# Side-chain swaps in a minibinder against a MerR-like protein

The target is a MerR-like DNA binding protein from Actinoplanes.

Target sequence: MAAETRDVAAFTMGRAAELIGVTAAFLRSLDDTGLIEAERSSGGHRRYSRHQLDLAARVRVLLDQGFLLAAACRIVTLEDRLAAAHRHIVALGGTLEPSEDATIPTQARPTTQARPTTRTR

Starting binder sequence: SYAIYENQLQNAPQLDEDDVLDVFADMLEDEAGISLDNLSPKELAAVYKITKKTYIKVKKAVKKYPGDPNLVKMLLAIVIAGYKEIVKELKKLQ

Structure prediction before any mutation:
Amino acid sequence: MAAETRDVAAFTMGRAAELIGVTAAFLRSLDDTGLIEAERSSGGHRRYSRHQLDLAARVRVLLDQGFLLAAACRIVTLEDRLAAAHRHIVALGGTLEPSEDATIPTQARPTTQARPTTRTR
Amino acid sequence: SYAIYENQLQNAPQLDEDDVLDVFADMLEDEAGISLDNLSPKELAAVYKITKKTYIKVKKAVKKYPGDPNLVKMLLAIVIAGYKEIVKELKKLQ
């Protein structure tokens, strides 16, 4: 699968903090814990991806609800792993060829609900 | 207004040279439309030299005024001066 644009490290630290309504100190703390590993641009400064902004914002919400930092980071990480696995399952089902033998064009068979949408998301 | 950069200067005793560079990266993009990623090696060297000089001043202020309620504003003034020095130097190098 090609990398999604949300994984491109496009945002400087100050812009990232502003966009999601957190402090730069908070982003630095997440960088230090390893939840977010900001890339260094060719100019040497930190840049964050949209994905990393999403992670940081979700951690902030969980902290505000009273979760400890370690638990919030674990929850967010596990949620992302689950979402990624779900996308891969869908992509595999969407890429399976209806090339099964048979007169069925896997074609036009009534049995597999490959539906929804071809259409489909 | 430069006041928005105070957010990046919180927790002042923990700031390092890379944090100062991050503030300059933001200021250059936001105020001057300049990305560090588009600078020549000579221009980058000038930025890094001024960043180190600015960080030394930041570190001295933090050491001299621990706990001062105006510390972040003092650091902002130091960083603004460094930013303006960078812009001036980059114009010379064009």
């Amino acid at each position: 699968m090609a990398a999604e644009t949300r994984d491109v490290a496009a945002f400087t630290m100050g812009r990232a903090a502003e966009l999601i309504g957190v402090t730069a100190a908070f982003l630095r703390s997440l960088d230090d814990t390893g939840l977010i590993e900001a890339e260094r641009s060719s100019g040497g400064h930190r840049r964050y991806s949209r994905h990393q902004l999403d992670l940081a914002a979700r951690v902030r919400v969980l902290l505000d609800q009273g979760f400890l930092l370690a638990a919030a980071c674990r929850i967010v990480t596990l949620e992302d792993r689950l979402a990624a696995a779900h996308r891969h399952i869908v992509a595999l089902g969407g890429t399976l060829e209806p090339s099964e033998d048979a007169t069925i064009p896997t074609q036009a068979r009534p049995t597999t609900q490959a539906r929804p949408t071809t259409r489909t998301r | 207004s430069y006041a928005i950069y105070e957010n990046q200067l919180q927790n002042a005793p923990q700031l390092d040279e890379d944090d100062v560079l991050d503030v300059f990266a933001d200021m250059l993009e936001d105020e001057a439309g300049i990305s560090l990623d588009n600078l020549s090696p000579k221009e980058l060297a000038a930025v890094y030299k001024i960043t180190k000089k600015t960080y030394i001043k930041v570190k001295k202020a933090v050491k001299k005024y621990p706990g001062d309620p105006n510390l972040v504003k003092m650091l902002l003034a130091i960083v603004i001066a460094g930013y303006k020095e960078i812009v001036k130097e980059l114009k010379k190098l064009q």

All structures and binding outcomes here are computed predictions, not laboratory measurements.

## Step 1: L21V+D22N

In binder helix 2, L21 rests against target G44 and H45, while D22 holds target R46 by a salt bridge and a backbone hydrogen bond. What does L21V+D22N do?

Result: It ranks far worse than the starting design, which remains the baseline. No reliable complex emerges; valine's shorter reach or asparagine's missing charge could be responsible.

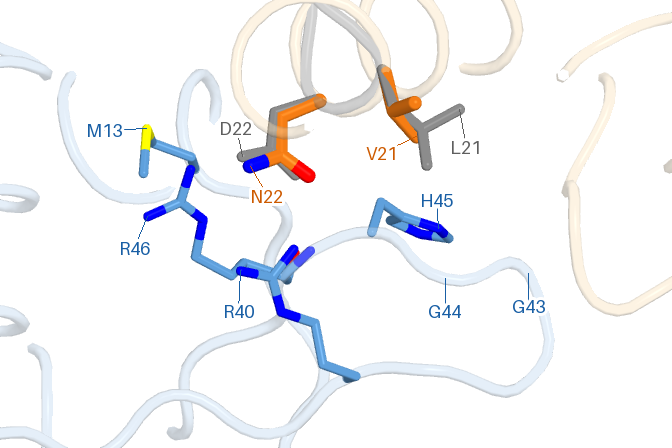
L21V+D22N overlaid on the baseline pose near target G44, H45 and R46, with old side chains gray, new ones orange and target residues blue. Throughout, dashed lines are the polar contacts of just the one model drawn; the description keeps to bonds found in a majority of the models.

## Step 2: L15Y+L21T

Binder loop residue L15 grazes target R28, and L21 lies against target G44 and H45. How does L15Y+L21T fare?

Result: Binding is predicted to diminish sharply, and the placement is uncertain. Threonine, like valine, is short and branched near the backbone, so position 21 may need leucine's reach.

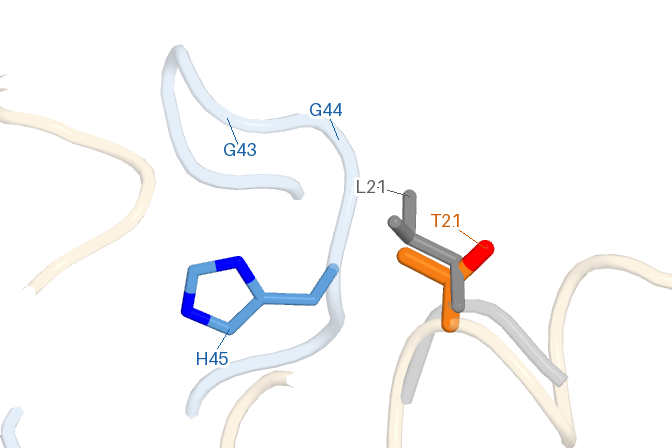
L21T beside target G43, G44 and H45.

## Step 3: D19N+D26E

In helix 2, binder D19 contacts target R28 and salt-bridges to R46; binder D26 hydrogen-bonds to target T12 and the G14 backbone. What follows from D19N+D26E?

Result: A much weaker binder is expected, with no dependable pose. Neutralizing D19 may cost its salt bridge, while lengthening D26 may strain short-range bonds.

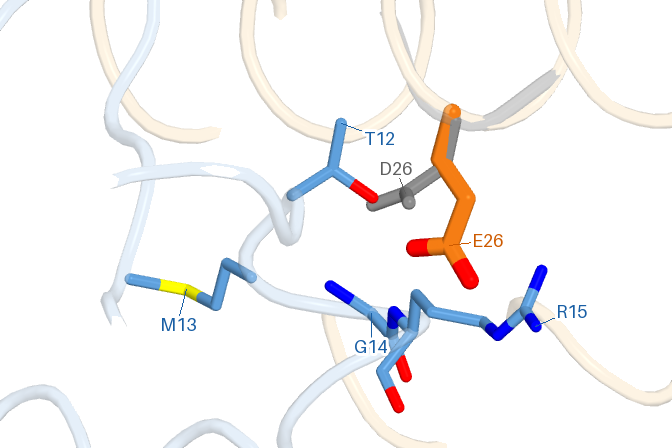
D26E overlaid on the baseline pose near target T12, G14 and R15.

## Step 4: D18W+D37S

Binder D18, in helix 2, pairs with target R40. Binder loop residue D37 hydrogen-bonds to target S41, S42 and G43 and salt-bridges to R47. What about D18W+D37S?

Result: The pair is predicted to be strongly deleterious, leaving the docking unresolved. Both charges vanish, and serine probably cannot sustain aspartate's network.

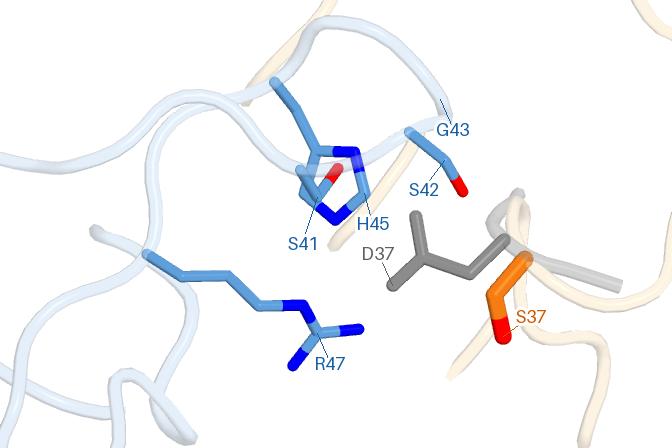
D37S overlaid on the baseline pose near target S41, S42 and R47.

## Step 5: N7L+D22E

N7, in binder helix 1, leans on target T23, and binder D22 grips target R46. What is the effect of N7L+D22E?

Result: It ranks far worse and yields no trustworthy pose. Glutamate keeps the charge, so either length matters at position 22 or leucine fits poorly at 7.

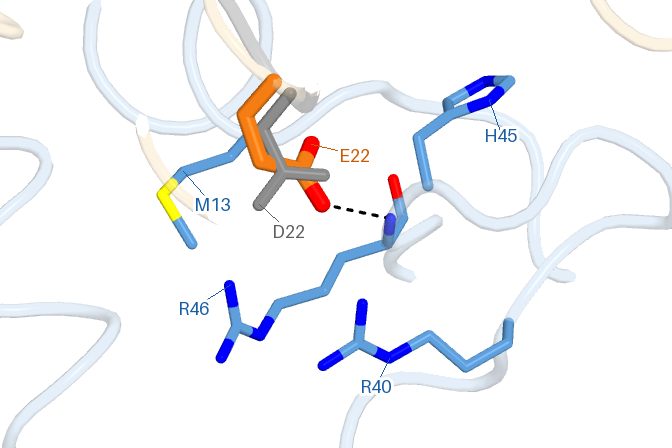
D22E beside target R40, H45 and R46.

## Step 6: Q10A+D18Q

Binder loop residue Q10 hydrogen-bonds through its backbone to target R28, and binder D18 salt-bridges to target R40. How does Q10A+D18Q compare?

Result: It is predicted to impair binding. Binder A10 keeps the backbone bond, which needs no side chain. Binder Q18 still touches target R40 and bonds to the target's G44 backbone, perhaps too little to offset the lost salt bridge or the trimmed Q10.

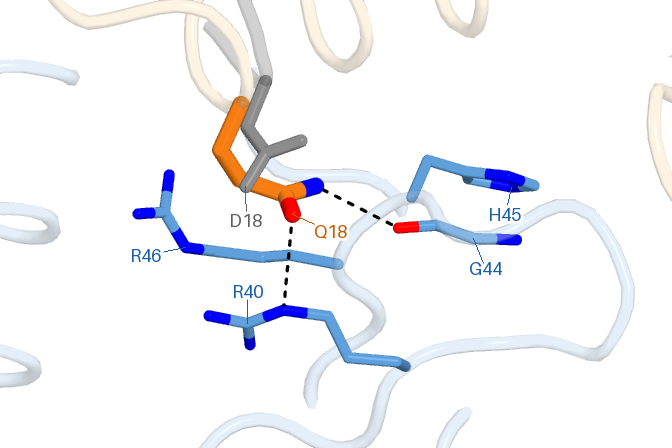
D18Q near target R40 and G44.

## Step 7: D19E+A25L

Binder D19 meets target R28 and R46, and A25, further along helix 2, sits against target H45. What happens with D19E+A25L?

Result: Predicted binding falls steeply, and no clear pose remains. Both side chains grow, possibly crowding a closely seated helix.

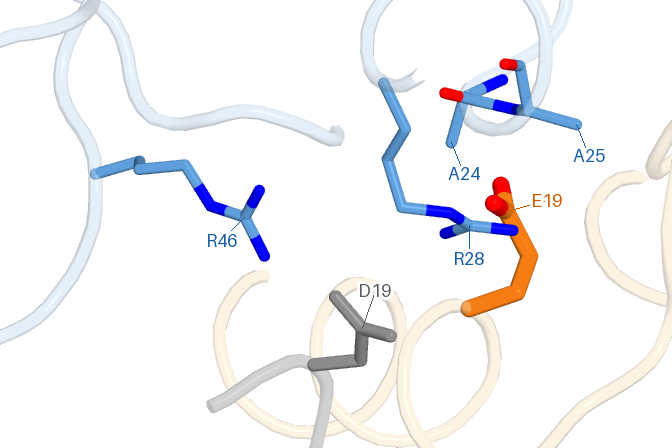
D19E overlaid on the baseline pose near target R28 and R46.

## Step 8: D26H+D37N

Binder D26 bonds to target T12 and G14, and binder D37 to target S41 through G43 and R47. Where does D26H+D37N rank?

Result: It ranks far worse, without a convincing complex. Histidine may be too bulky against target G14, and asparagine resembles aspartate but cannot form its salt bridge.

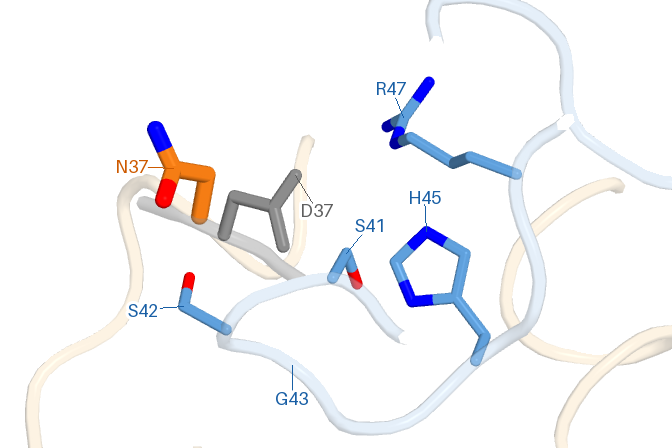
D37N overlaid on the baseline pose near target S41, S42 and R47.

## Step 9: E43M+V62T

Binder E43 and V62 lie in helix 3, neither in steady contact with the target. What does E43M+V62T change?

Result: The pair is predicted to improve binding and becomes the baseline. Neither new residue makes steady contact, but binder L44 now rests on target G43. Helix 3 may settle differently, though the contacts do not explain how.

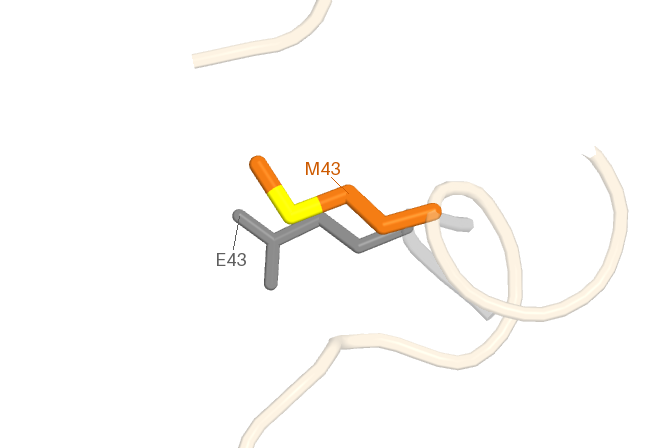
E43M, with no target residue close enough to be drawn.

## Step 10: D19E+L36E

Binder D19 now salt-bridges to target R28 and R46, while binder loop residue L36 lies against target H45. How does D19E+L36E do?

Result: It is expected to be a far weaker binder than the baseline, its position uncertain. Glutamate may overshoot at 19, and at 36 it puts charge into a greasy contact.

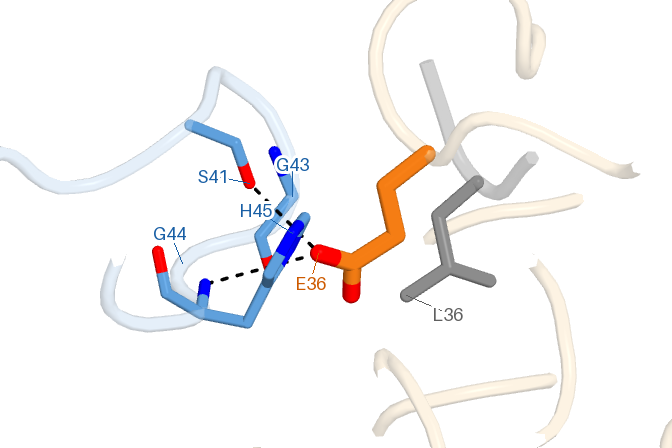
L36E near target G44 and H45.

## Step 11: D16N+D37P

Binder loop residue D16 only brushes target R46, whereas binder D37 engages target S41 through G43 and R47. What comes of D16N+D37P?

Result: It is predicted to impair binding severely, and the pose is unresolved. Proline offers no polar side chain and constrains the loop, making it the likelier cause.

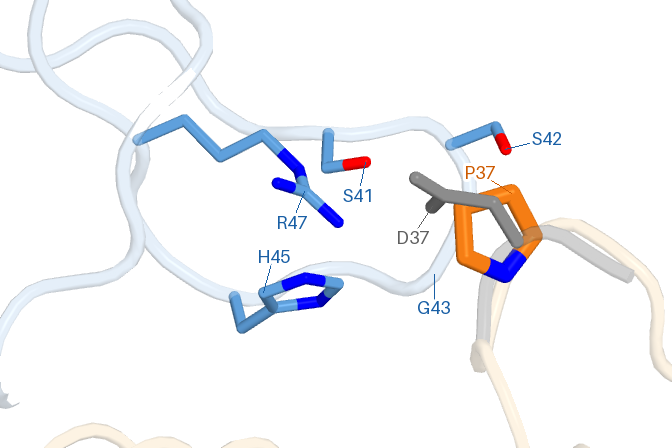
D37P overlaid on the baseline pose near target S41, S42 and R47.

## Step 12: N11F+L36R

Binder loop residue N11 skims target A25 and R28, and binder L36 touches target H45. What does N11F+L36R bring?

Result: This variant ranks far worse and finds no reliable placement. Arginine may be repelled by the target's nearby arginines, though phenylalanine's bulk could also matter.

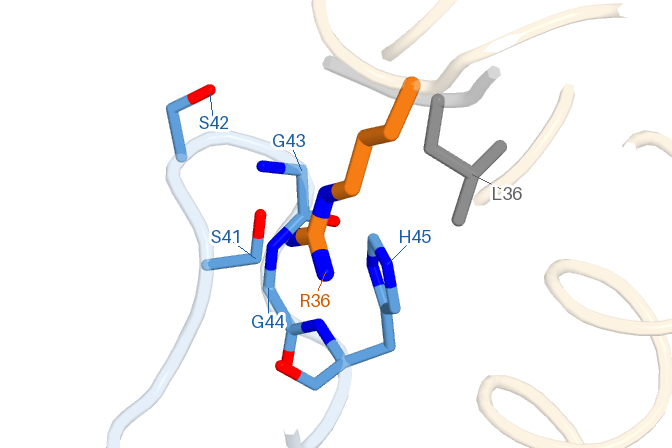
L36R overlaid on the baseline pose near target G44 and H45.

## Step 13: N7S+L36A

Binder N7 now lightly touches target A17 and V22 through A24, while binder L36 covers target H45. How does N7S+L36A turn out?

Result: A large loss of binding is predicted, with no settled pose. All three replacements of L36 give up a large nonpolar side chain, suggesting one is needed, though none was tested alone.

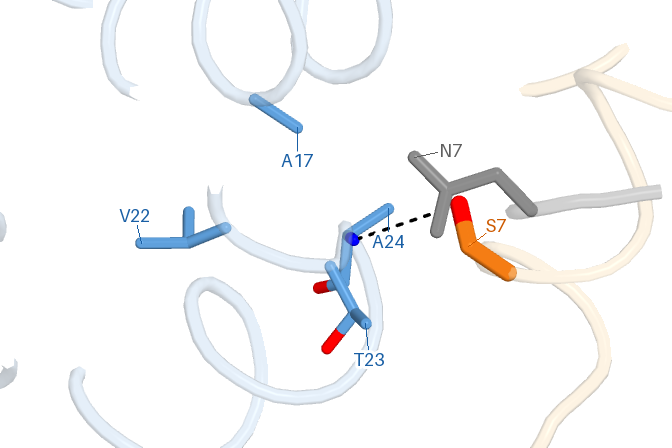
N7S near target A17, T23 and A24.

## Step 14: E29S+D37T

Binder E29, in helix 2, and binder D37 both salt-bridge to target R47. What happens with E29S+D37T?

Result: The swaps are predicted to be highly deleterious, and the docking is unclear. Short, neutral hydroxyl groups probably cannot replace both acidic partners of that arginine.

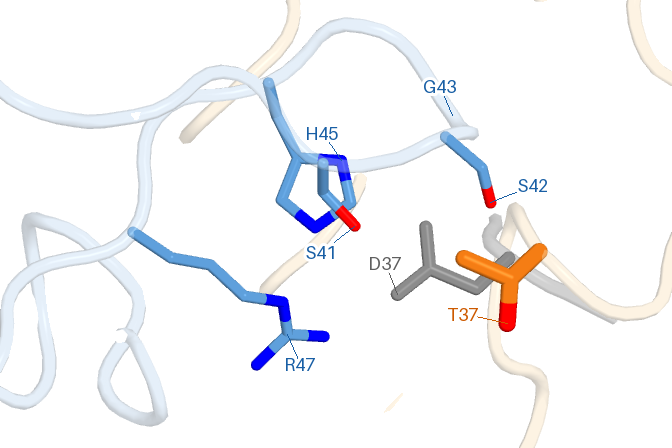
D37T overlaid on the baseline pose near target S41, S42 and R47.

## Step 15: N11D+D26E

Binder N11 grazes target A25 and R28; binder D26 bonds to target T12 and G14. Where does N11D+D26E land?

Result: It ranks worse, so the baseline stands. Binder D11 brushes only target A25. Binder E26 keeps the old bonds and adds one to the target's R15 backbone, while binder D30 pairs with target R15 and binder L36 reaches target G43. These gains do not explain the decline, but they suggest D26E alone did not dislodge the binder in step 3.

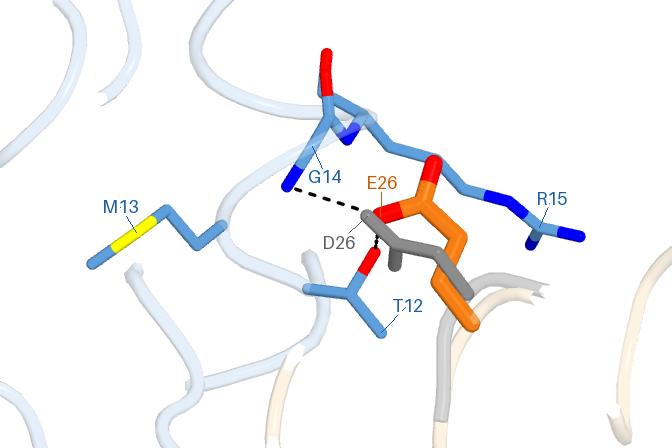
D26E beside target T12, G14 and R15.

## Step 16: Q8M+D18W

Q8, in binder helix 1, rests on target G14 and A24 and bonds through its backbone to target R28. Binder D18 pairs with target R40. What does Q8M+D18W do?

Result: It is predicted to boost binding greatly and becomes the baseline. Binder M8 keeps those contacts and adds target M13, while binder W18 only brushes target R40 and G44. Binder I4 gains contact with target G14 and E18, binder N7 settles on target T23, and binder Q10 loses its backbone bond.

Better nonpolar packing by helix 1 is a plausible reason, though neither swap is isolated. The salt bridge at 18 appears dispensable, which points toward D37S as the problem in step 4.

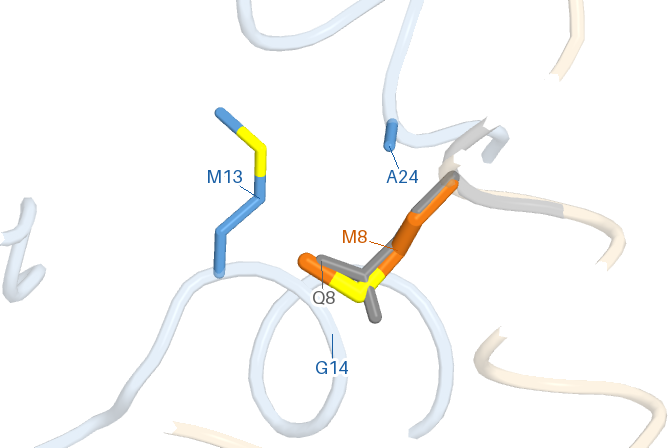
Q8M beside target M13, G14 and A24.

## What does this target want from a binder?

The best design carries Q8M+D18W+E43M+V62T. It ranks far better than the start and has a confidently predicted interface.

Final binder sequence: SYAIYENMLQNAPQLDEWDVLDVFADMLEDEAGISLDNLSPKMLAAVYKITKKTYIKVKKATKKYPGDPNLVKMLLAIVIAGYKEIVKELKKLQ

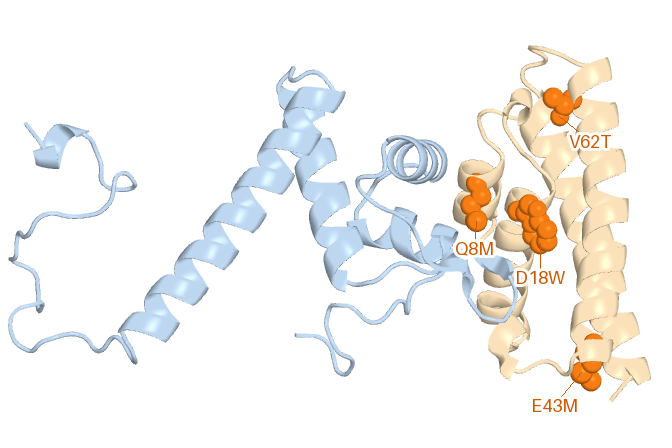
The final complex, target pale blue and binder pale orange, with side chains that differ from the start as orange spheres.

The predictions favor acids facing the target's arginines: binder D19 at target R46, binder D22 at target R40 and R46, and binder E29 and D37 at target R47. Aspartate's short reach seems to suit the hydrogen bonds from binder D37 to target S41 through G43, and from binder D26 to target T12, G14 and R15.

They also favor nonpolar packing, with binder L21, a small A25 and L36 around target H45, and binder I4 and M8 over target G14. Binder L44 and Y48 meet target G43, by packing and a hydrogen bond respectively.

Variants ranked worse when they neutralized or lengthened the aspartates at binder positions 19, 22, 26 or 37, shortened L21, enlarged A25, or made L36 small or charged. Those are the changes to avoid, though every swap came paired, so each position's preference remains an inference.